# A nanobody against a deazaflavin-dependent oxidoreductase

A loop histidine, with a methionine beside it, was the landmark of this site on the target, a nitroreductase family deazaflavin-dependent oxidoreductase from the Terrabacteria group. The binder was a nanobody of 117 residues. All structures and binding outcomes here were predicted, and none was measured.

Target sequence: MTVPDDIAAVNRRVIEQFRAGGEIEGMHREALLLLTTTGRRSGRSHTSPMMFHRDGERLLVVASNIGAPRHPDWYANLVADPEVTVEVGDETYDALATPLTGDDRAATWAMLKQTYPFFADHEGRTTREIPVVALTRRS

Starting nanobody: QLQLVESGGGLVQAGGSMRLSCAASGFPSPAYMGWHRQAPGKQRELVAKIFVDLIKYDDSVKGRFTISRDNTKNTVYLQMNSLKVEDTAVYYCAAALSNDGPLFPYWGQGTQVTVSS

The predicted pose of the binder on its target:
């Protein structure tokens, strides 16, 4: 068994594979997007590959961080600056990132846990409320 | 710590069938699961992978192999039909936990599948 590269190197390879249009190791292209956020401390762009779920005109991304006690950095970034860039399929566009709240979040999270059972396990491993974020294309 | 345990390998005659199983335990339920194989002198290659209802097969096994997953047991299966000598390899279970950010593949120890003529 080969020792894995560091996380940054894995991230770079996934991004390269996605942008090249070919096979992506360990992920399904059809369920993947690249999200680019502005670093809340650095002001620099950070691109993260992640799964998404299409919900009508909006794309949903989930900041589960596999049930870790802290939110992933990309979530903190979009809270500070909700104008993000999405790469999905063959498209690249600007989007507004909106964390869901209230009844919309509750209903959406229930649907996501039914569709993706691993989210229930992630939820059970943390006390933080896992954010559900809608990405809507800016017109 | 995540553990992946493969079972079901062995010797089978060409044209035969075999089912591999891989149970994941010890970590949160994996988001992605799949099978890879490594034949002698070759690099490890994808056989099949599954994410919810998304399934991908290598062209060499499409129509002969079927991947499925039981989420209640965190177990992935590979049903291998119409086996050929060229399917002889060590088969590795693979899993990835994260749905956001970089994914790390986790690997089992492998199970030998030998197809004799």
């Amino acid at each position: 068994m080969t020792v894995p590269d560091d996380i940054a190197a894995v991230n770079r390879r996934v991004i390269e594979q996605f942008r090249a249009g070919g096979e992506i190791e360990g992920m399904h292209r059809e369920a993947l997007l690249l999200l680019t956020t502005t670093g809340r401390r650095s002001g620099r762009s950070h691109t993260s590959p992640m799964m998404f779920h299409r919900d009508g005109e909006r794309l949903l991304v989930v900041a589960s961080n596999i049930g870790a006690p802290r939110h992933p950095d990309w979530y903190a970034n979009l809270v500070a600056d909700p104008e993000v860039t999405v790469e999905v399929g063959d498209e690249t566009y600007d989007a507004l990132a909106t964390p869901l709240t209230g009844d919309d979040r509750a209903a959406t999270w229930a649907m996501l846990k039914q569709t993706y059972p691993f989210f229930a396990d992630h939820e059970g491993r943390t006390t933080r409320e896992i954010p559900v974020v809608a990405l809507t294309r800016r017109s | 710590q995540l553990q992946l345990v493969e079972s079901g390998g062995g010797l089978v005659q060409a044209g035969g069938s075999m089912r591999l199983s891989c149970a994941a335990s010890g970590f949160p339920s994996p988001a992605y699961m799949g099978w890879h194989r490594q034949a002698p002198g070759k690099q490890r290659e994808l056989v099949a992978k599954i994410f919810v209802d998304l399934i991908k097969y290598d062209d060499s096994v499409k129509g002969r192999f079927t991947i499925s997953r039981d989420n209640t047991k965190n177990t992935v299966y590979l049903q291998m039909n119409s086996l050929k000598v060229e399917d002889t390899a060590v088969y590795y279970c693979a899993a990835a936990l994260s749905n956001d950010g970089p994914l790390f593949p986790y690997w089992g120890q492998g199970t030998q599948v030998t197809v004799s003529s």

Numbering runs sequentially along each chain, without an antibody scheme. At the start, the binder's CDR2 lay against target H28 and its neighbours, CDR1 reached the helix bearing target F118, and CDR3 stretched from target I7 to M51 and W74.

## Trial 1: P28S/F51I

P28S/F51I yielded a far looser predicted binder. In CDR1, P28 had rested on target R125, while F51 in CDR2 had sat among target H28, A31, M51, Y116 and F118. The variant could not be placed reliably. Isoleucine may have filled that largely aromatic site poorly, but the substitutions were not tested separately.

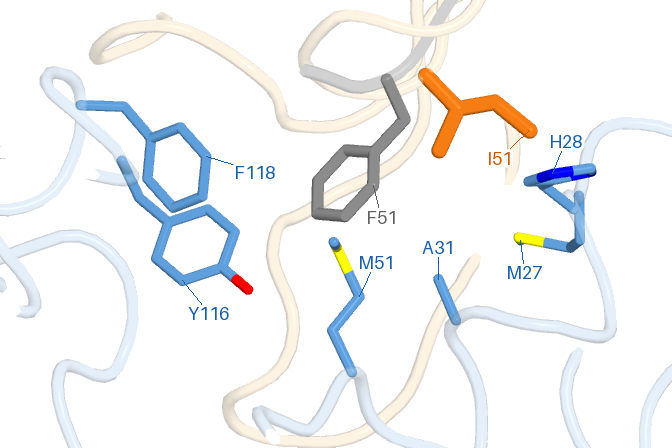
F51I, with the old side chain gray, the new one orange, and target residues including H28, Y116 and F118 blue. Each close-up shows one of several predicted models, with close polar atoms joined by dashes; only those that persist from model to model count as bonds in the text.

## Trial 2: L103I

L103I was predicted to be neutral for binding. The CDR3 leucine had leaned on target G26 and M27; isoleucine touched target V14 and M27 and made a backbone hydrogen bond to N11. Either aliphatic shape apparently suited this patch, and the starting design stayed.

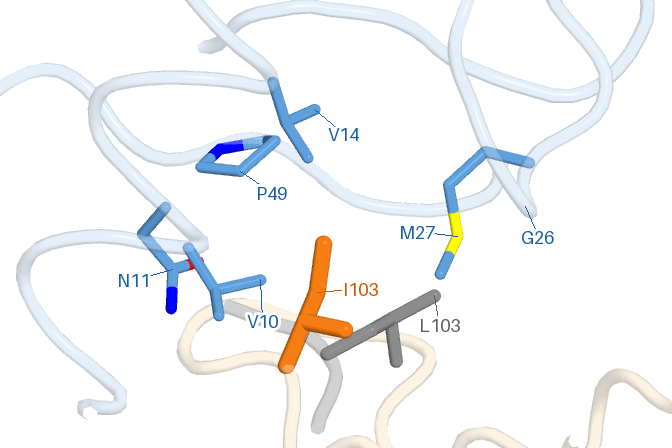
L103I beside target N11, V14, G26 and M27.

## Trial 3: Y32I/N99D

Y32I/N99D was computed to lower affinity and was dropped. In CDR1, I32 kept the tyrosine's contact with target H28 but lost M27. In CDR3, D99 retained hydrogen bonds to target M51 and S64, but lost the packing against M51 and F119 and the bond to the V62 backbone. Aspartate lacks asparagine's side-chain donor, which could explain that lost bond, though either substitution might have caused the decline.

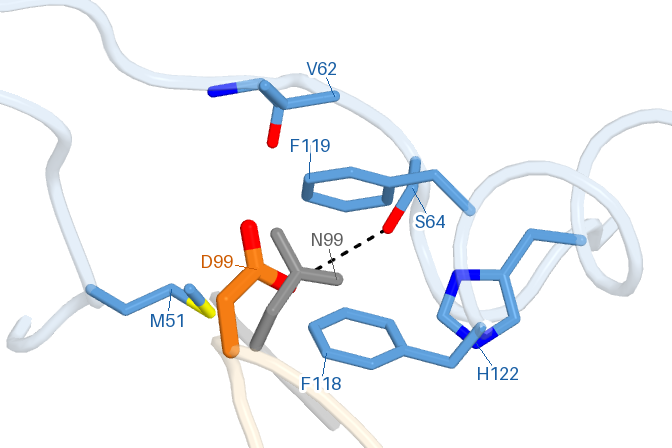
N99D among target M51, V62, S64 and F119.

## Trial 4: N99Y

N99Y gave a looser modelled binder than the starting design, which was retained. Tyrosine lay against target M50 and M51 but gave up asparagine's hydrogen bonds to M51, V62 and S64. Binder G101 also lost its backbone pairing with target P49. In this pose, the ring seemed a poor exchange for a compact polar network.

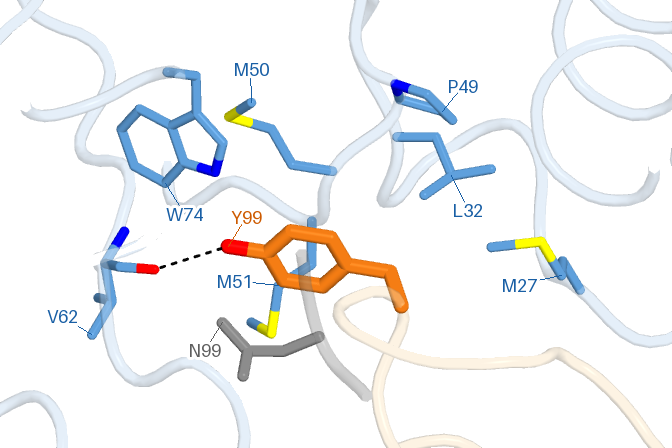
N99Y near target P49, M50 and M51.

## Trial 5: N99P

N99P was predicted to be severely detrimental and was discarded. No dependable pose emerged. Binder N99 had paired its backbone with target M51, and proline, which has no amide hydrogen and restricts the chain, plausibly disrupted that arrangement.

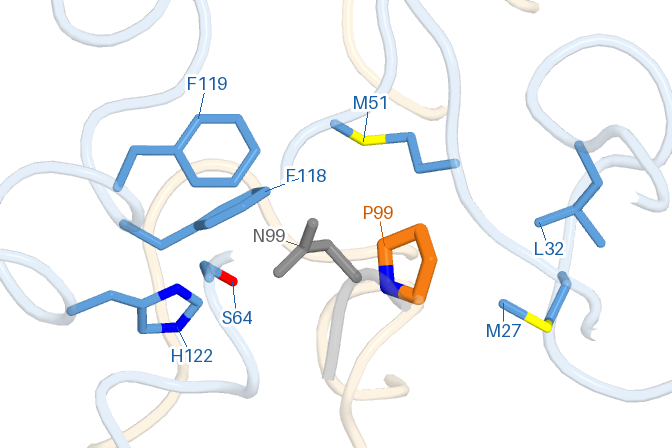
N99P with target M51, S64 and F119.

## Trial 6: P28T/Y32F/L103I/P105Q

P28T/Y32F/L103I/P105Q was computed to enhance affinity and became the best design so far. Binder T28 left target R125 and grazed I66, D121 and H122. Binder F32 kept target M27 but lost H28, I103 moved onto target V10 and E25, and Q105 brushed target P4 and V10, where proline had made no lasting contact.

Elsewhere, binder K49 and L54 gained backbone hydrogen bonds to target H28, while binder D100 lost its bond to target W74. CDR2 may have seated better, but no single substitution could be credited.

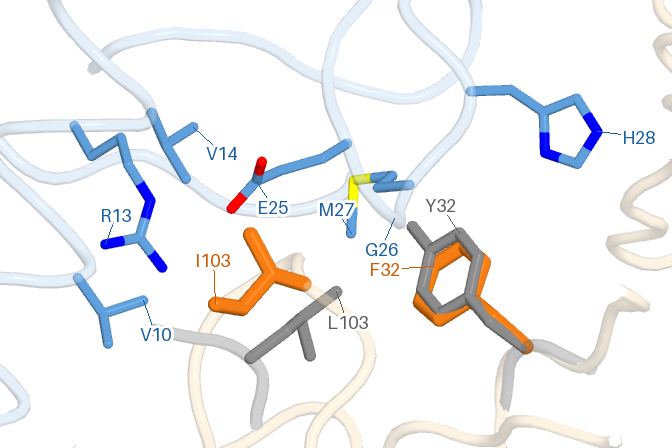
L103I and Y32F near target V10, E25, M27 and H28, with the old binder laid onto the new pose.

## Trial 7: N99Y

N99Y, applied to this design, yielded a tighter predicted binder and was kept. Here binder N99 had only skimmed target N65. The pose shifted, and tyrosine settled against target I66, F118 and H122. Binder T28 gained a hydrogen bond to target H122, and the backbone of framework L4 gained one to target T2.

The contrast with trial 4 probably reflected what was being replaced. Asparagine had already lost its polar network, so the ring could add packing at little cost.

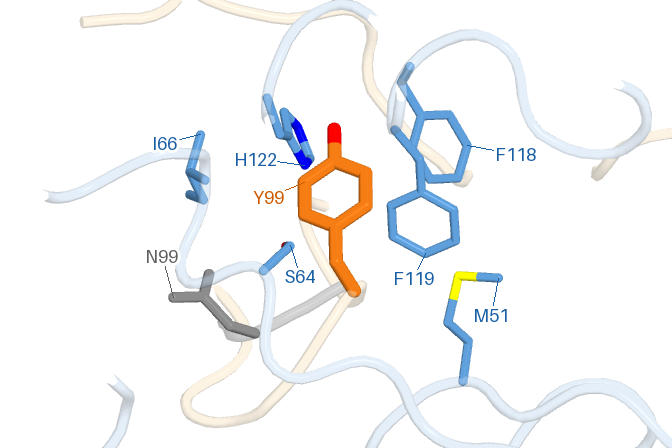
N99Y near target I66, F118 and H122, with the old binder laid onto the new pose.

## Trial 8: K49Q/F104H

K49Q/F104H was predicted to harm binding and was not kept. In CDR2, K49 had formed a salt bridge with target E23 and hydrogen bonds to the backbone of I24 and M27. Glutamine lost these and bonded to the target G26 backbone instead. Binder H104 still touched target I7, as phenylalanine had. The missing positive charge was the likelier cause, although histidine's polarity may have contributed.

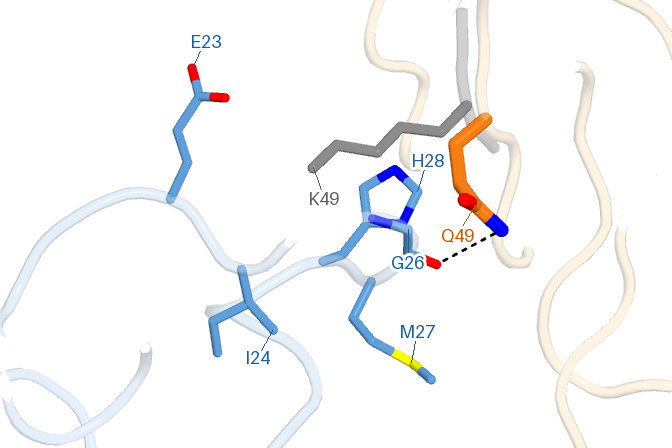
K49Q beside target E23, I24, G26 and M27.

## Trial 9: L97Y/S98H/D100Y/I103L

L97Y/S98H/D100Y/I103L sharply lowered the computed affinity and was rejected. In a shifted pose, binder Y97 reached target R125, but H98 traded serine's backbone pairing with target M51 for contact with I66. Binder Y100 lost aspartate's hydrogen bonds to the target S64 and N65 backbone, along with its packing against W74.

Binder I103 had by now lain against target V14, M27 and P49, with a backbone bond to N11, whereas leucine met only V10. Several bulky rings introduced together may have displaced CDR3.

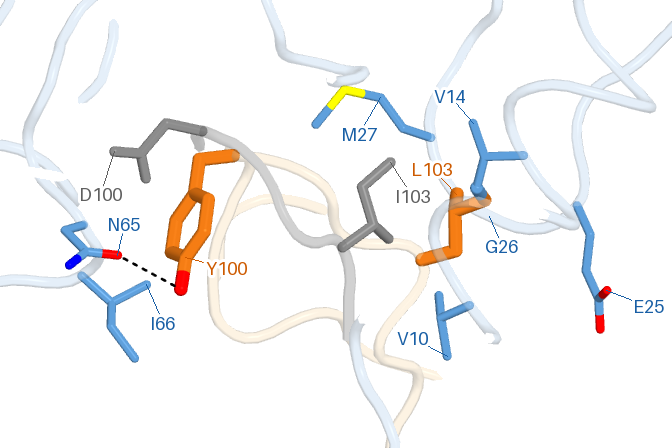
D100Y and I103L with target V10, V14, M27 and N65.

## Trial 10: A31V/I103G

A31V/I103G produced a much looser binder in the model and was set aside. Binder V31 touched target F118 just as alanine had. Binder G103, however, gave up isoleucine's hydrophobic contacts and its bond to target N11. Removing that side chain probably left the patch unfilled and the loop more flexible, though valine's part was not isolated.

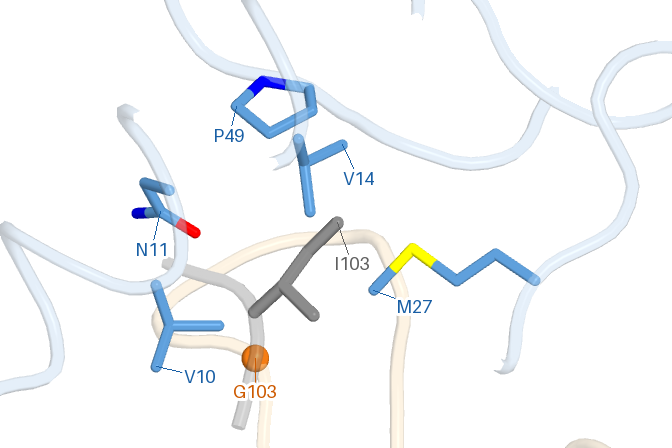
I103G beside target N11, V14, M27 and P49.

## Trial 11: S98G/Y99D/D100S/I103R

S98G/Y99D/D100S/I103R was predicted to be strongly detrimental, leaving the best design so far unchanged. Binder D99 found hydrogen bonds to target S64, N65 and I66 but lost the ring's contacts with F118 and H122. Binder G98 and S100 hardly engaged the target, and R103 met only target V10. The new polar bonds apparently could not offset the losses along the loop.

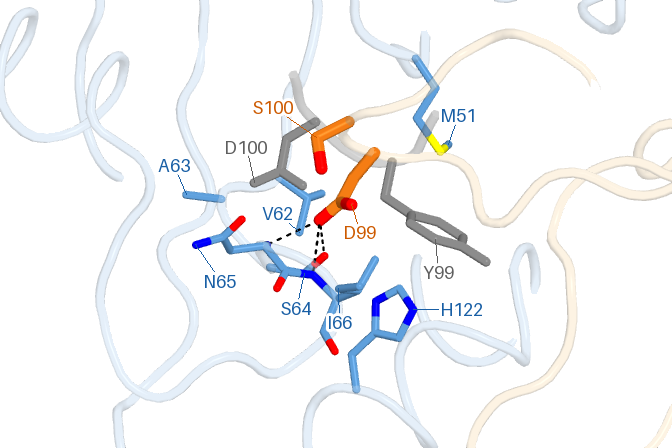
Y99D and D100S near target S64, N65 and I66.

## Trial 12: T28S/S98D/G101P/I103Y

T28S/S98D/G101P/I103Y was computed to reduce affinity greatly and was dropped. The pose moved, and binder S28 bonded to target R125 in place of H122. Binder D98 left target M51 for I66 and H122, P101 touched target I7, and Y103 left isoleucine's patch for target V10 and E25. Every new residue found a partner, so contact alone was evidently a poor guide to fit.

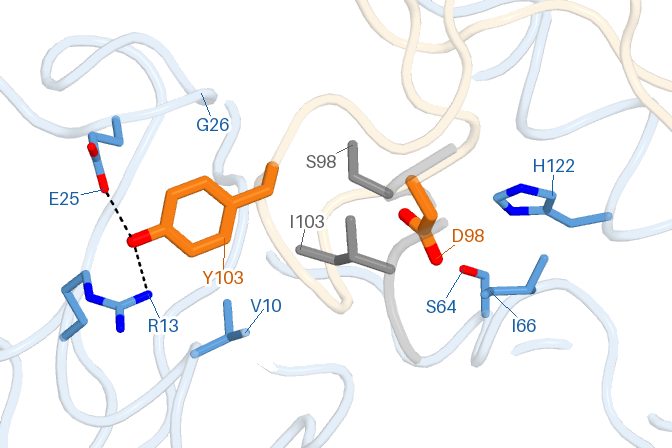
I103Y and S98D near target V10, E25, I66 and H122, with the old binder laid onto the new pose.

## Trial 13: P30S/P102S

P30S/P102S yielded a far tighter predicted binder and became the best design so far. In CDR1, P30 had made no consistent contact, whereas serine lay against target F118 and hydrogen-bonded to H122. In CDR3, S102 only brushed target I7 and N11, where proline had rested on I7. Framework L2 gained a backbone pairing with target T2, although binder S98 lost its pairing with target M51.

The new bond from binder S30 offered one explanation, but removing either proline might also have let its loop settle.

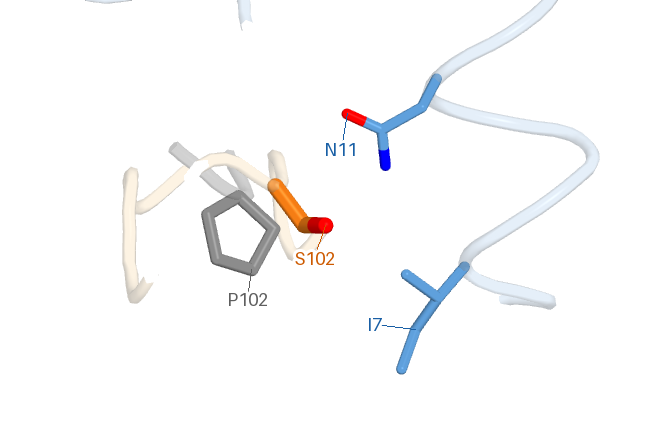
P102S beside target I7 and N11.

## Trial 14: Y99R/G101L

Y99R/G101L was predicted to leave binding about the same and was not adopted. Binder Y99 had now been lying against target N65, I66 and A68, a stretch that arginine scarcely reached. Binder L101 kept glycine's backbone bond to target S48 and added packing against H46, D73 and W74. The gain and loss may have cancelled, or neither may have mattered much.

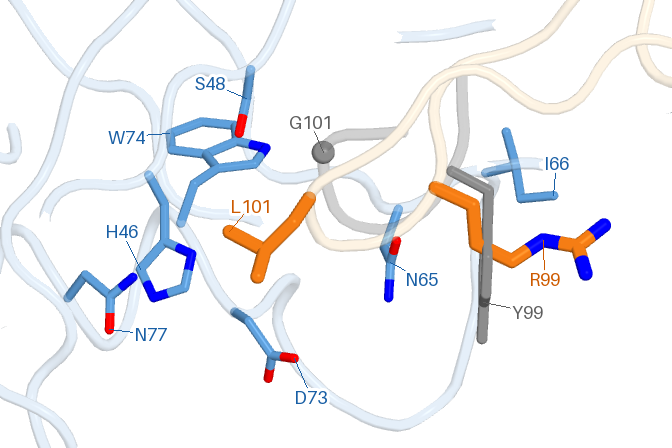
G101L and Y99R with target H46, S48, N65, I66 and W74.

## Trial 15: S30P/F32A

S30P/F32A came out as strongly affinity-lowering in the prediction and was rejected. Restoring proline at binder position 30 removed the hydrogen bond to target H122. Binder F32 had nestled among target M27, H28, A31 and L32, while alanine merely grazed G26. Both losses plausibly counted, but their shares could not be separated.

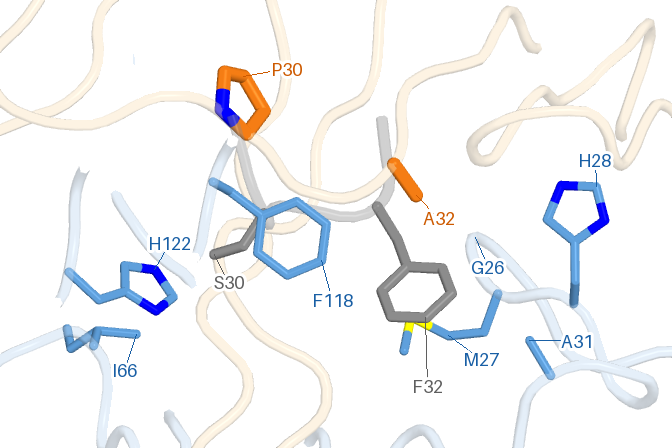
F32A and S30P with target M27, H28, F118 and H122.

## The design with P28T/P30S/Y32F/N99Y/P102S/L103I/P105Q

The overall best was the design from trial 13, which had a confidently modelled interface and was predicted to bind far better than the start.

Final nanobody: QLQLVESGGGLVQAGGSMRLSCAASGFTSSAFMGWHRQAPGKQRELVAKIFVDLIKYDDSVKGRFTISRDNTKNTVYLQMNSLKVEDTAVYYCAAALSYDGSIFQYWGQGTQVTVSS

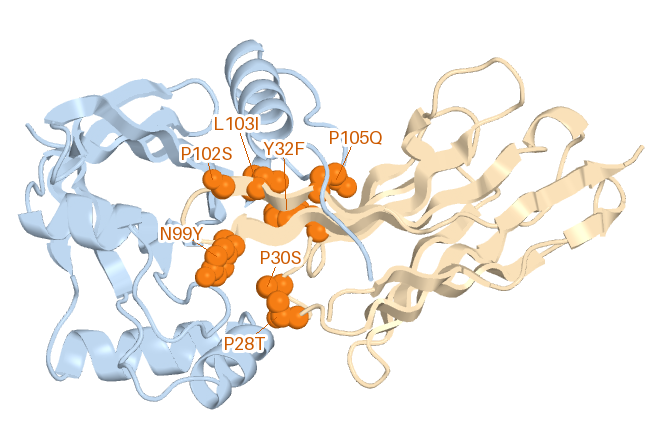
The whole final complex, with the target pale blue, the binder pale orange, and side chains that differ from the start as orange spheres.

## What the predictions favored

Around target M27 and H28, the predictions favored aromatic rings at binder positions 32 and 51, and a lysine at 49 that joined binder K56 in pairing with target E23. Facing target H122, they favored small hydroxyl side chains at binder positions 28 and 30. Framework L2 and L4 added backbone bonds to target T2.

In CDR3, they favored an aliphatic residue at 103, finally isoleucine against target V10, N11, M27 and P49, together with aspartate at 100, serine at 102 and glutamine at 105. Binder position 99 depended on context: asparagine was preferred while its hydrogen bonds held, and tyrosine once they had gone.

The predictions argued against proline at binder positions 30 or 99, losing the charge at 49, shrinking 32, 51 or 103, and rewriting much of CDR3 at once. Most of these preferences came from combined substitutions, so they were less certain for any one residue than for the set.